Our starting design is a nanobody that lies against the strands of its target, a DUF1292 domain-containing protein from Paenibacillaceae. Every structure and binding effect here is computed, and nothing is measured.

Target: MEDHAHALKRISVLKEAYGNEVLLVDENGAEQPFALKAEFSLGSRCYAALQSPSMRKEDEVEMFLIVMGADGTPQLETIEGDEEWEAASEAYDELLFAENV

Starting design: ELQLVESGGGLVQAGGSLTVSCAASGFTISTYLVGWSRQAPGKERELVAAIDSDGDISYADTVKGRFTISRDNAKNTLYLQMNSLKPEDTAMYYCAKYSSRGGITLIYWGQGTQVTVSG

A model of the two together, with the target as the first chain:
């Protein structure tokens, strides 16, 4: 697992493509708007923190991997490994802490 | 920057016809599932028609036989020809791009174009 001191950087890949919200389809086929709370790279991989309206009350987010599609448009994947998910979540928390200074 | 710009909506008499258009920029429509959805006031959004990258087309049962989806890849433009229009077809019509990867379906849709069918 990579060290948290490894290059953590803010990025704007989803924001440039989609703006401040990202629409996702849930398991029922309904479109759900997610607020784009952060996007960042950690090492060679890129991540996004997205927040649905139901997550807002507890200030919760869902973490996703950002990948590039064949024509250069960004897409999302689930983070399959628990250790990677925890590292991305810790990186997001680090970005939040830095903003409060 | 992704953009979907719908146009061609308007007021039409029941039984009439109308074609709406969607100009896409920032991506190539022929490489994605793209389609038309509609939403009437106070109702949920309904997928109306879609065409995938292989050219396979699907329609909602409520419009099958009356509506025709097509695309012009050279113009990067999606069309919906609507025939035999009914008052219940009245809605805001949205063009949508669907991107699926790893079980996640990401959607982009435009501002919509209003279609009003008077009886």
């Amino acid at each position: 697992m990579e060290d948290h001191a490894h290059a953590l950087k803010r990025i704007s890949v989803l924001k440039e493509a989609y703006g401040n919200e990202v629409l996702l389809v849930d398991e029922n086929g309904a479109e759900q708007p997610f607020a784009l709370k952060a996007e960042f790279s950690l090492g060679s991989r890129c991540y996004a923190a997205l927040q649905s309206p139901s997550m807002r009350k507890e200030d919760e987010v869902e973490m996703f991997l950002i990948v590039m599609g064949a024509d250069g448009t960004p897409q999302l994947e689930t983070i399959e490994g628990d250790e990677e998910w925890e590292a991305a979540s810790e990186a997001y928390d680090e970005l939040l802490f830095a903003e409060n200074v | 920057e992704l953009q979907l710009v719908e146009s061609g909506g308007g007021l039409v008499q029941a039984g009439g016809s109308l074609t709406v258009s969607c100009a896409a920029s920032g991506f190539t429509i022929s490489t994605y599932l793209v389609g038309w959805s509609r939403q009437a006031p106070g109702k949920e959004r309904e997928l109306v028609a879609a065409i995938d990258s292989d050219g396979d087309i699907s329609y909602a049962d409520t419009v099958k036989g009356r509506f025709t989806i097509s695309r012009d890849n050279a113009k990067n433009t999606l069309y919906l020809q609507m025939n035999s229009l009914k008052p219940e077809d009245t809605a805001m019509y949205y063009c949508a791009k669907y991107s699926s990867r790893g079980g996640i379906t990401l959607i982009y849709w435009g501002q919509g174009t209003q279609v009003t069918v008077s009886g």

Numbering runs sequentially along each chain, without an antibody scheme. The binder's CDR3 makes most of the contact: T105 and I107 pair their backbones with target V25 and L23, I104 and L106 rest on largely hydrophobic surface, and R101 forms a salt bridge with target E77. In CDR1, Y32 hydrogen-bonds to target D71. Edits are made to the best binder so far, which we call the template.

Q: Is the I107S design a weaker or stronger partner for the target?

A: Stronger, by prediction, and it becomes the template. This CDR3 position gives up side-chain contact with target L23 and V25 but keeps its backbone bond. Serine hydrogen-bonds to target E31, as binder W109 now does too. A small polar group may suit that acidic neighbour better.

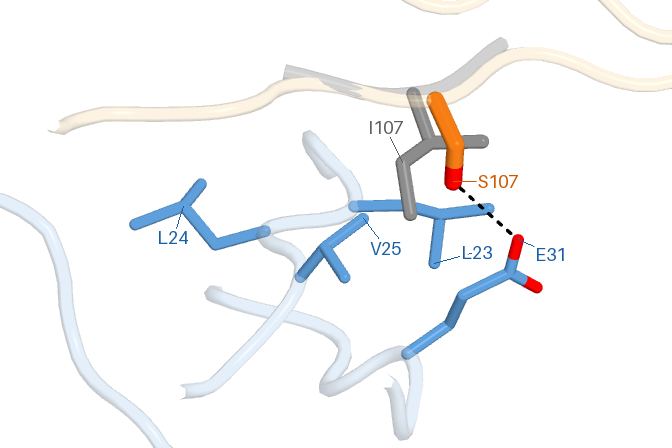
I107S beside target L23, V25 and E31, with the old side chain gray, the new one orange and target residues blue. Dashes in these pictures mark polar contacts in a single prediction; the text goes by what most predictions agree on, which may be fewer bonds.

Q: Any binding penalty from G26K?

A: Yes, a large predicted one. The CDR1 glycine hydrogen-bonds through its backbone to target T73, whereas the lysine design cannot be placed reliably. The loop may need glycine's flexibility, though we have no new contacts to judge by.

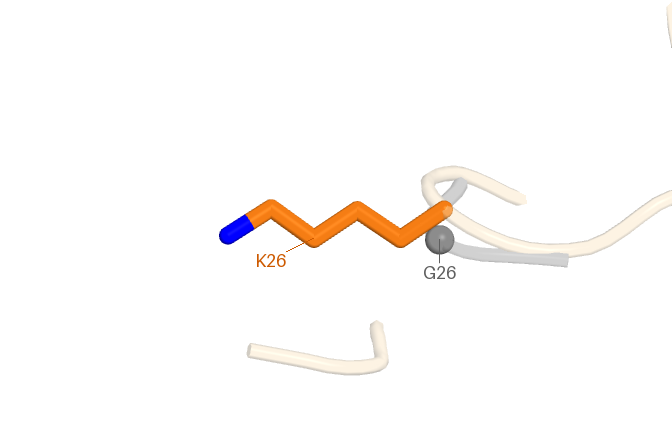
G26K laid onto the earlier design's pose, with no target residue near enough to draw.

Q: Would swapping the template for G26Y/R101D improve our hit?

A: No, a modelled setback. In CDR1, tyrosine only grazes target T73, without glycine's bond. In CDR3, aspartate keeps target Q75 but loses V67 and the E77 salt bridge. An acid probably sits poorly near that glutamate, but either edit could be responsible.

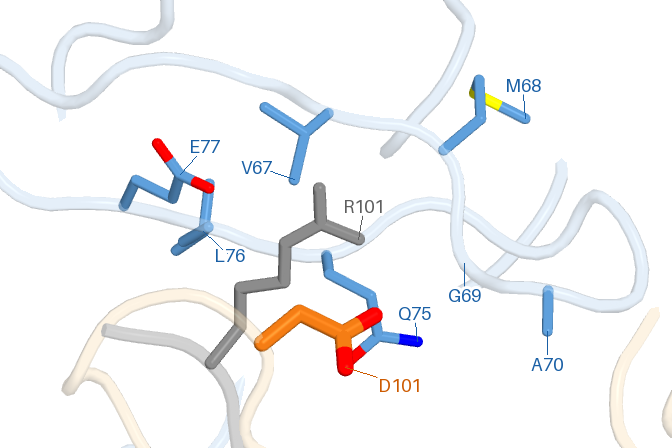
R101D with target V67, Q75 and E77.

Q: Does F27M make a weaker or stronger partner?

A: Weaker, the prediction says. The CDR1 phenylalanine brushes target D71 and T73, while methionine finds no lasting contact. A new hydrogen bond from binder S99 to target Q75 does not make up the difference. Perhaps the ring helps shape the loop.

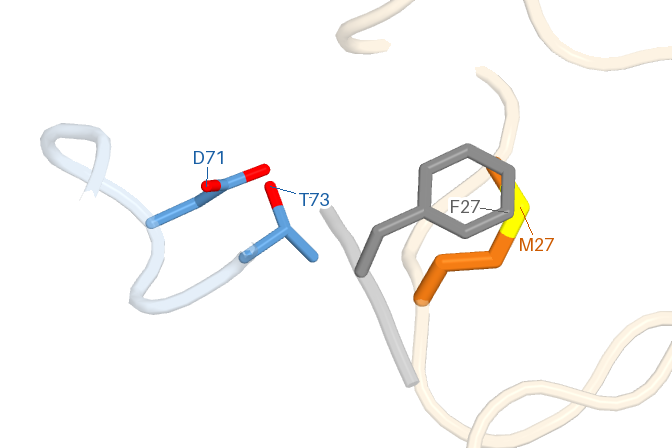
F27M near target D71 and T73.

Q: Does T28R cost us any binding?

A: No cost is predicted, and no bonus, so the template stays. Arginine loses this CDR1 position's backbone hydrogen bond to target D71 and hardly reaches that residue, despite their opposite charges. Binder S99 gains contact with target Q75, which may compensate.

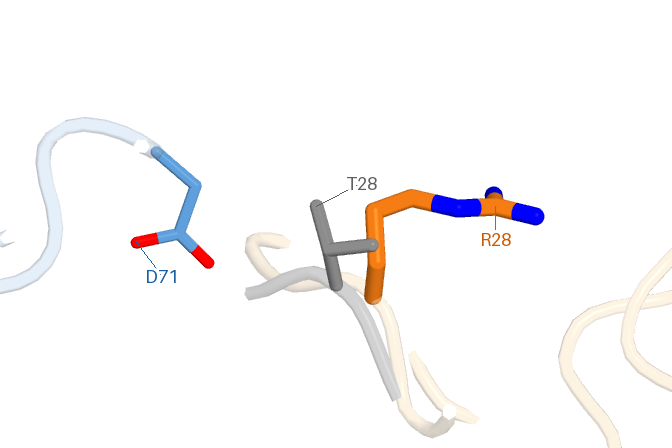
T28R next to target D71.

Q: Would S107F improve on the template?

A: No, it is a computed step back. Phenylalanine keeps the backbone pairing and spreads across target L23, L24, V25 and E31, but the hydrogen bonds from binder S107 and W109 to that glutamate disappear. Covering more surface seems a poor trade for a charged group's polar partners.

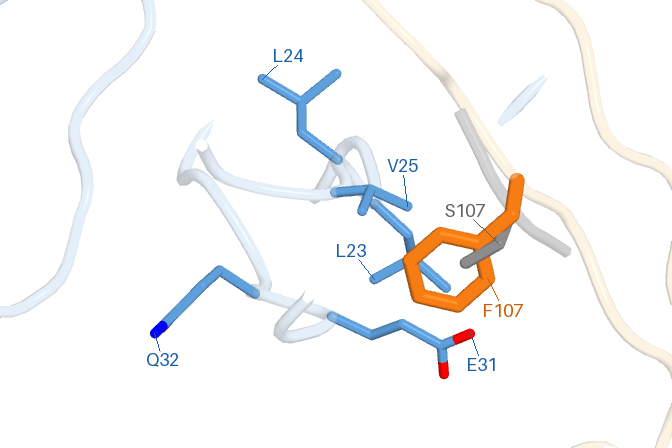
S107F alongside target L23, L24, V25 and E31.

Q: Is the L106M design weaker or stronger?

A: Stronger in the model, and we carry it forward. Leucine, in CDR3, touches target Y18, L24 and L76. Methionine keeps these and adds target V22 and Q75, plausibly because a flexible, unbranched chain follows this mostly hydrophobic surface more closely.

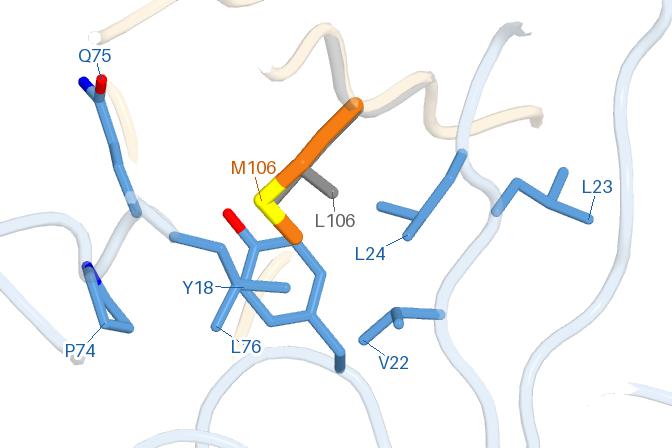
L106M among target Y18, V22, L24, Q75 and L76.

Q: Any penalty from K97L/I104V?

A: None; it is a predicted bonus, and both CDR3 edits join the template. Lysine skims target Y18 and T73, while leucine has no regular partner there. Valine retains isoleucine's contacts with target F64, L76 and E77 and adds T78.

Elsewhere, binder G102 pairs its backbone with target T78, binder F27 settles against target T73, and binder Y98 meets target V25, although binder E1 loses a backbone bond to target E16. The loops seem to reseat, and we cannot credit either edit alone.

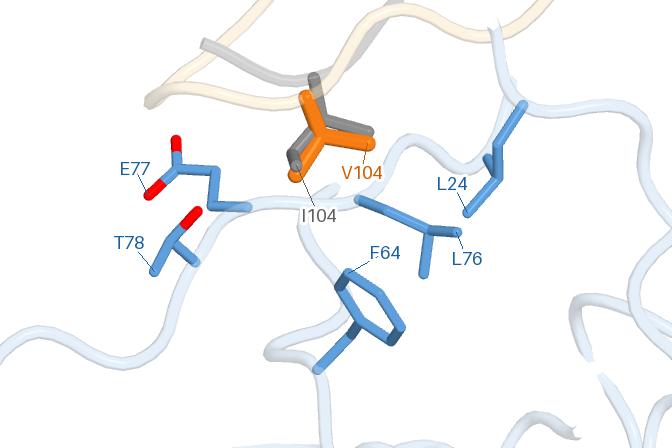
I104V with target F64, L76, E77 and T78.

Q: Would trading the template for Y108F improve our hit?

A: No, the model calls it a lateral change, and we keep tyrosine. Either ring at this CDR3 position leans on target Y18, so the hydroxyl looks dispensable. Binder R101 gains a hydrogen bond to target Q75 without evident benefit.

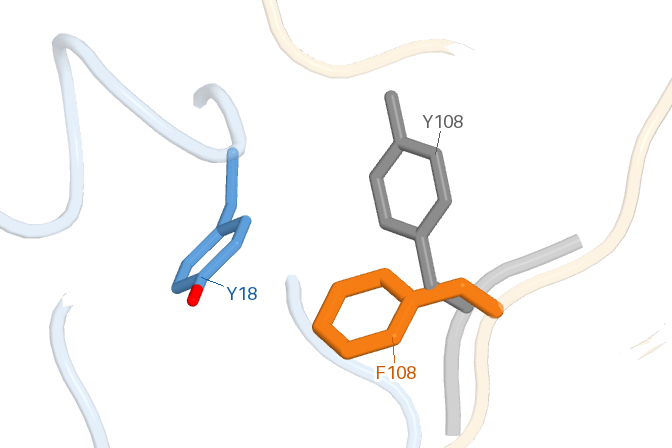
Y108F beside target Y18.

Q: Is F27E/S107Y a weaker or stronger partner?

A: Much weaker, as computed. Glutamate replaces the ring's contact with target T73 by a negative charge near target D71, and binder T28 loses its bond to that aspartate. Binder L2 also leaves target A17 and Y18. Tyrosine keeps the backbone pairing and adds contact with target L23, L24 and E31. Charge repulsion and extra bulk are both plausible causes.

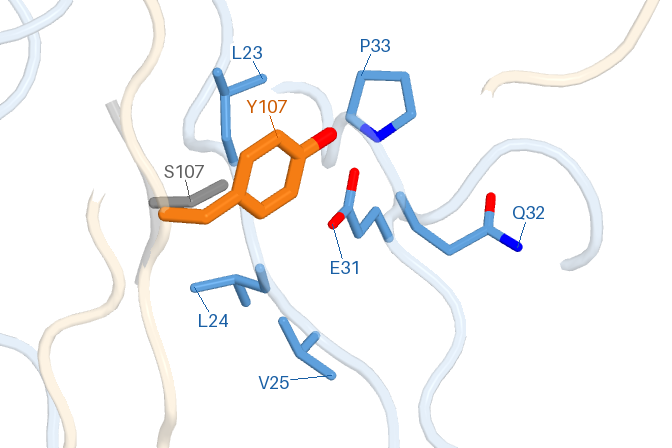
S107Y near target L23, L24 and E31.

Q: Is there a binding penalty for S58G?

A: None is expected, nor any gain, and serine stays. Neither residue at this CDR2 position holds a contact with the target, which probably explains the indifference.

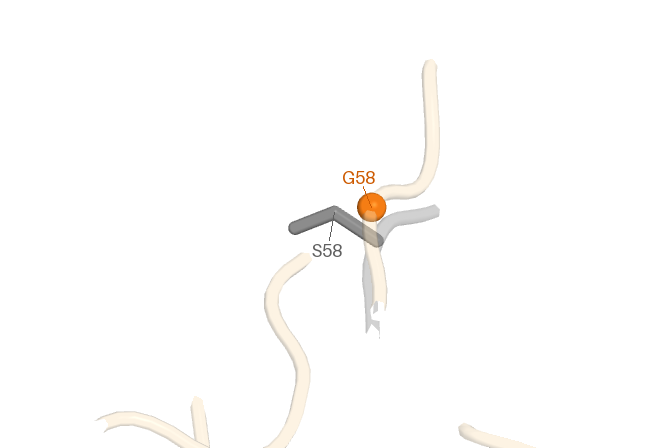
S58G, with no target residue close enough to show.

Q: Would F27R give us a better hit than the template?

A: No, a large predicted setback. Arginine still lies against target T73 and adds a hydrogen bond to target Y18, while binder L2 loses target A17. These contacts hardly explain so large a drop, but as with methionine and glutamate, the missing ring may matter.

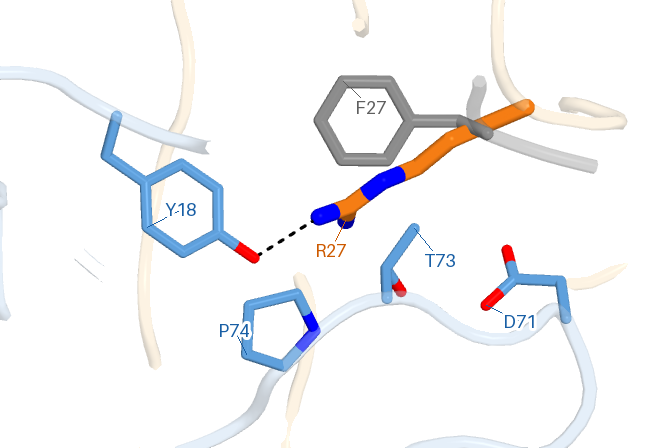
F27R with target Y18, D71 and T73.

Q: Does Y98L/T105S weaken or strengthen the partnership?

A: It weakens it greatly in the model. Both edits lie in CDR3. Serine preserves threonine's backbone bond and contact with target V25, but leucine loses tyrosine's hold on that valine. Binder M106 also lets go of target L24 and Q75, and binder F27 of target T73. The contacts point toward Y98L, though no design isolates it.

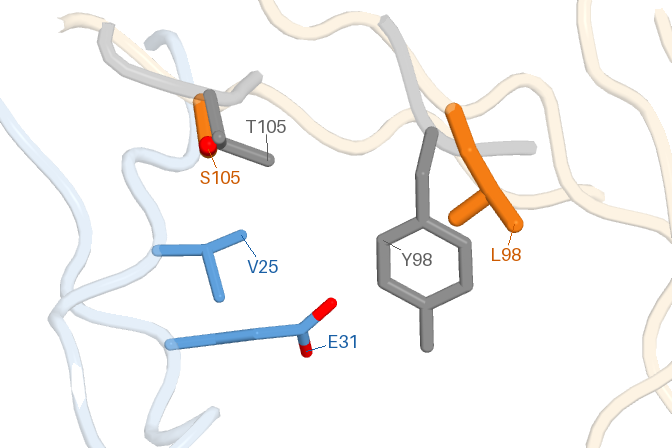
Y98L/T105S beside target V25 and E31.

Q: Any penalty from going back with M106L?

A: None predicted, and no bonus either, so methionine remains. Leucine touches target Y18, V22 and L24 but gives up Q75 and L76. Methionine's earlier advantage may depend on its surroundings, which now include K97L/I104V.

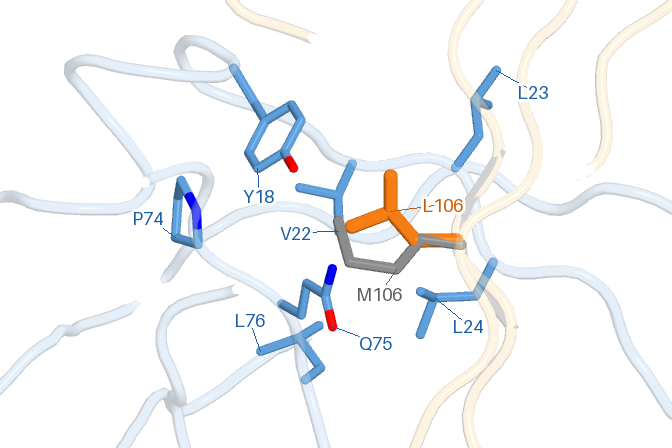
M106L amid target Y18, V22, L24, Q75 and L76.

Q: Would swapping in M106F improve the hit?

A: No, it is a severe computed setback. Where methionine nestles among target Y18, V22, L24, Q75 and L76, phenylalanine leaves the binder's placement uncertain. A rigid ring may be too bulky for a site that accepts leucine and methionine.

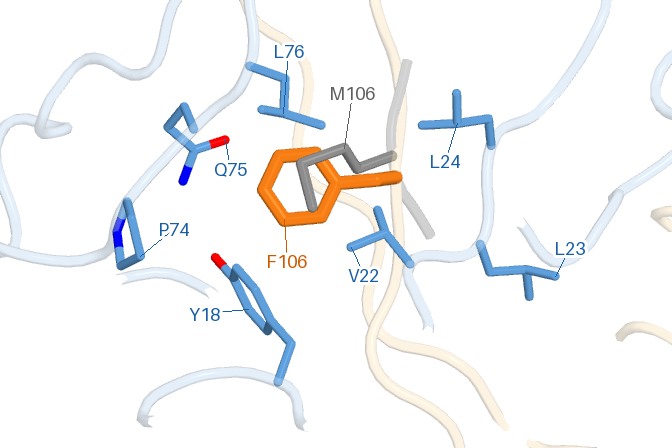
M106F shown with target Y18, V22, L24 and L76.

Q: Is the Y32A/T105S design a weaker or stronger partner?

A: Weaker, by prediction. Alanine in CDR1 still touches target D71 but cannot make tyrosine's hydrogen bonds to it or to target T73. Binder T28 switches to backbone pairing with target D71, and binder T31 moves against it, perhaps softening the loss. Serine again keeps its contacts, yet binder M106 loses target L24 in both T105S designs, so that edit may share the blame.

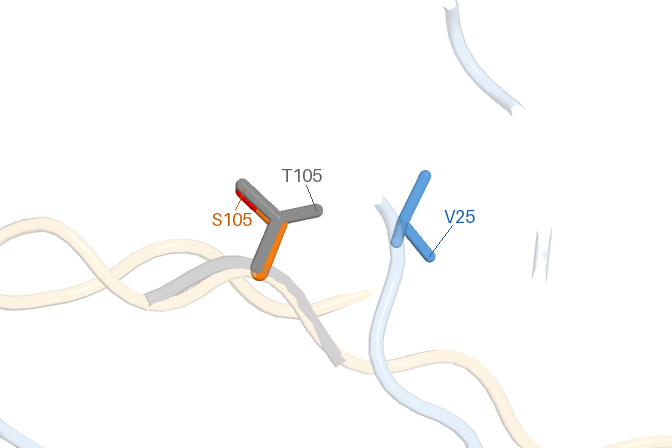
T105S next to target V25.

Q: Does Y32N carry a binding penalty?

A: Yes, a heavy one is predicted. Asparagine only brushes target D71, the hydrogen bonds to target D71 and T73 vanish, and binder F27 comes away from target T73. Polarity alone seems insufficient without tyrosine's reach.

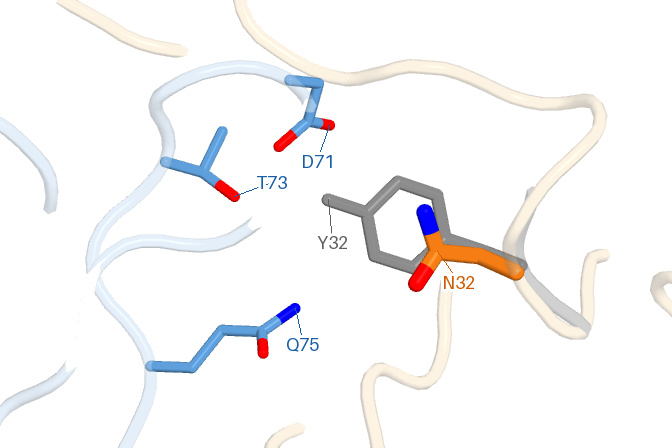
Y32N near target D71, T73 and Q75.

The best design overall is K97L/I104V/L106M/I107S. It is predicted to bind far better than the start, with a confidently modelled interface.

Final design: ELQLVESGGGLVQAGGSLTVSCAASGFTISTYLVGWSRQAPGKERELVAAIDSDGDISYADTVKGRFTISRDNAKNTLYLQMNSLKPEDTAMYYCALYSSRGGVTMSYWGQGTQVTVSG

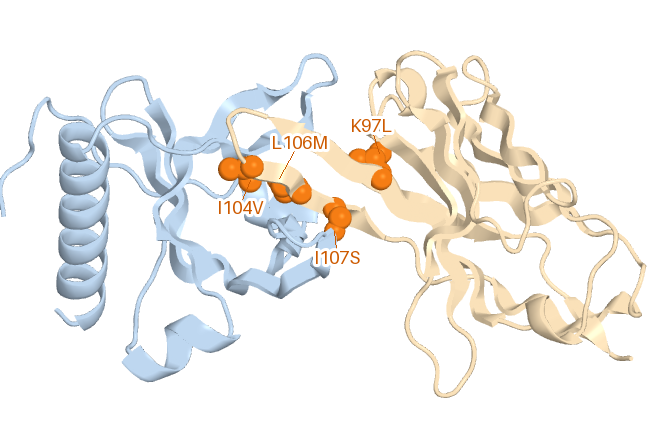
The whole final complex, with the target pale blue, the binder pale orange and the side chains that differ from the start as orange spheres.

So what does this target want? The predictions favor a CDR3 held by backbone bonds, from binder G102, T105 and S107 to target T78, V25 and L23 respectively. Around these they favor moderate aliphatic side chains on the binder: valine at 104, tested only together with leucine at 97, and methionine or leucine at 106. Small, polar serine suits 107, and either tyrosine or phenylalanine serves at 108. Binder Y98 and the R101 salt bridge look worth keeping, although the evidence comes from paired edits.

In CDR1, the predictions favor G26, the F27 ring and the long, hydrogen-bonding Y32 facing target D71 and T73. They argue against aromatic bulk at binder 106 or 107, against shortening 32 and, less certainly, against placing acids near target D71 or E77.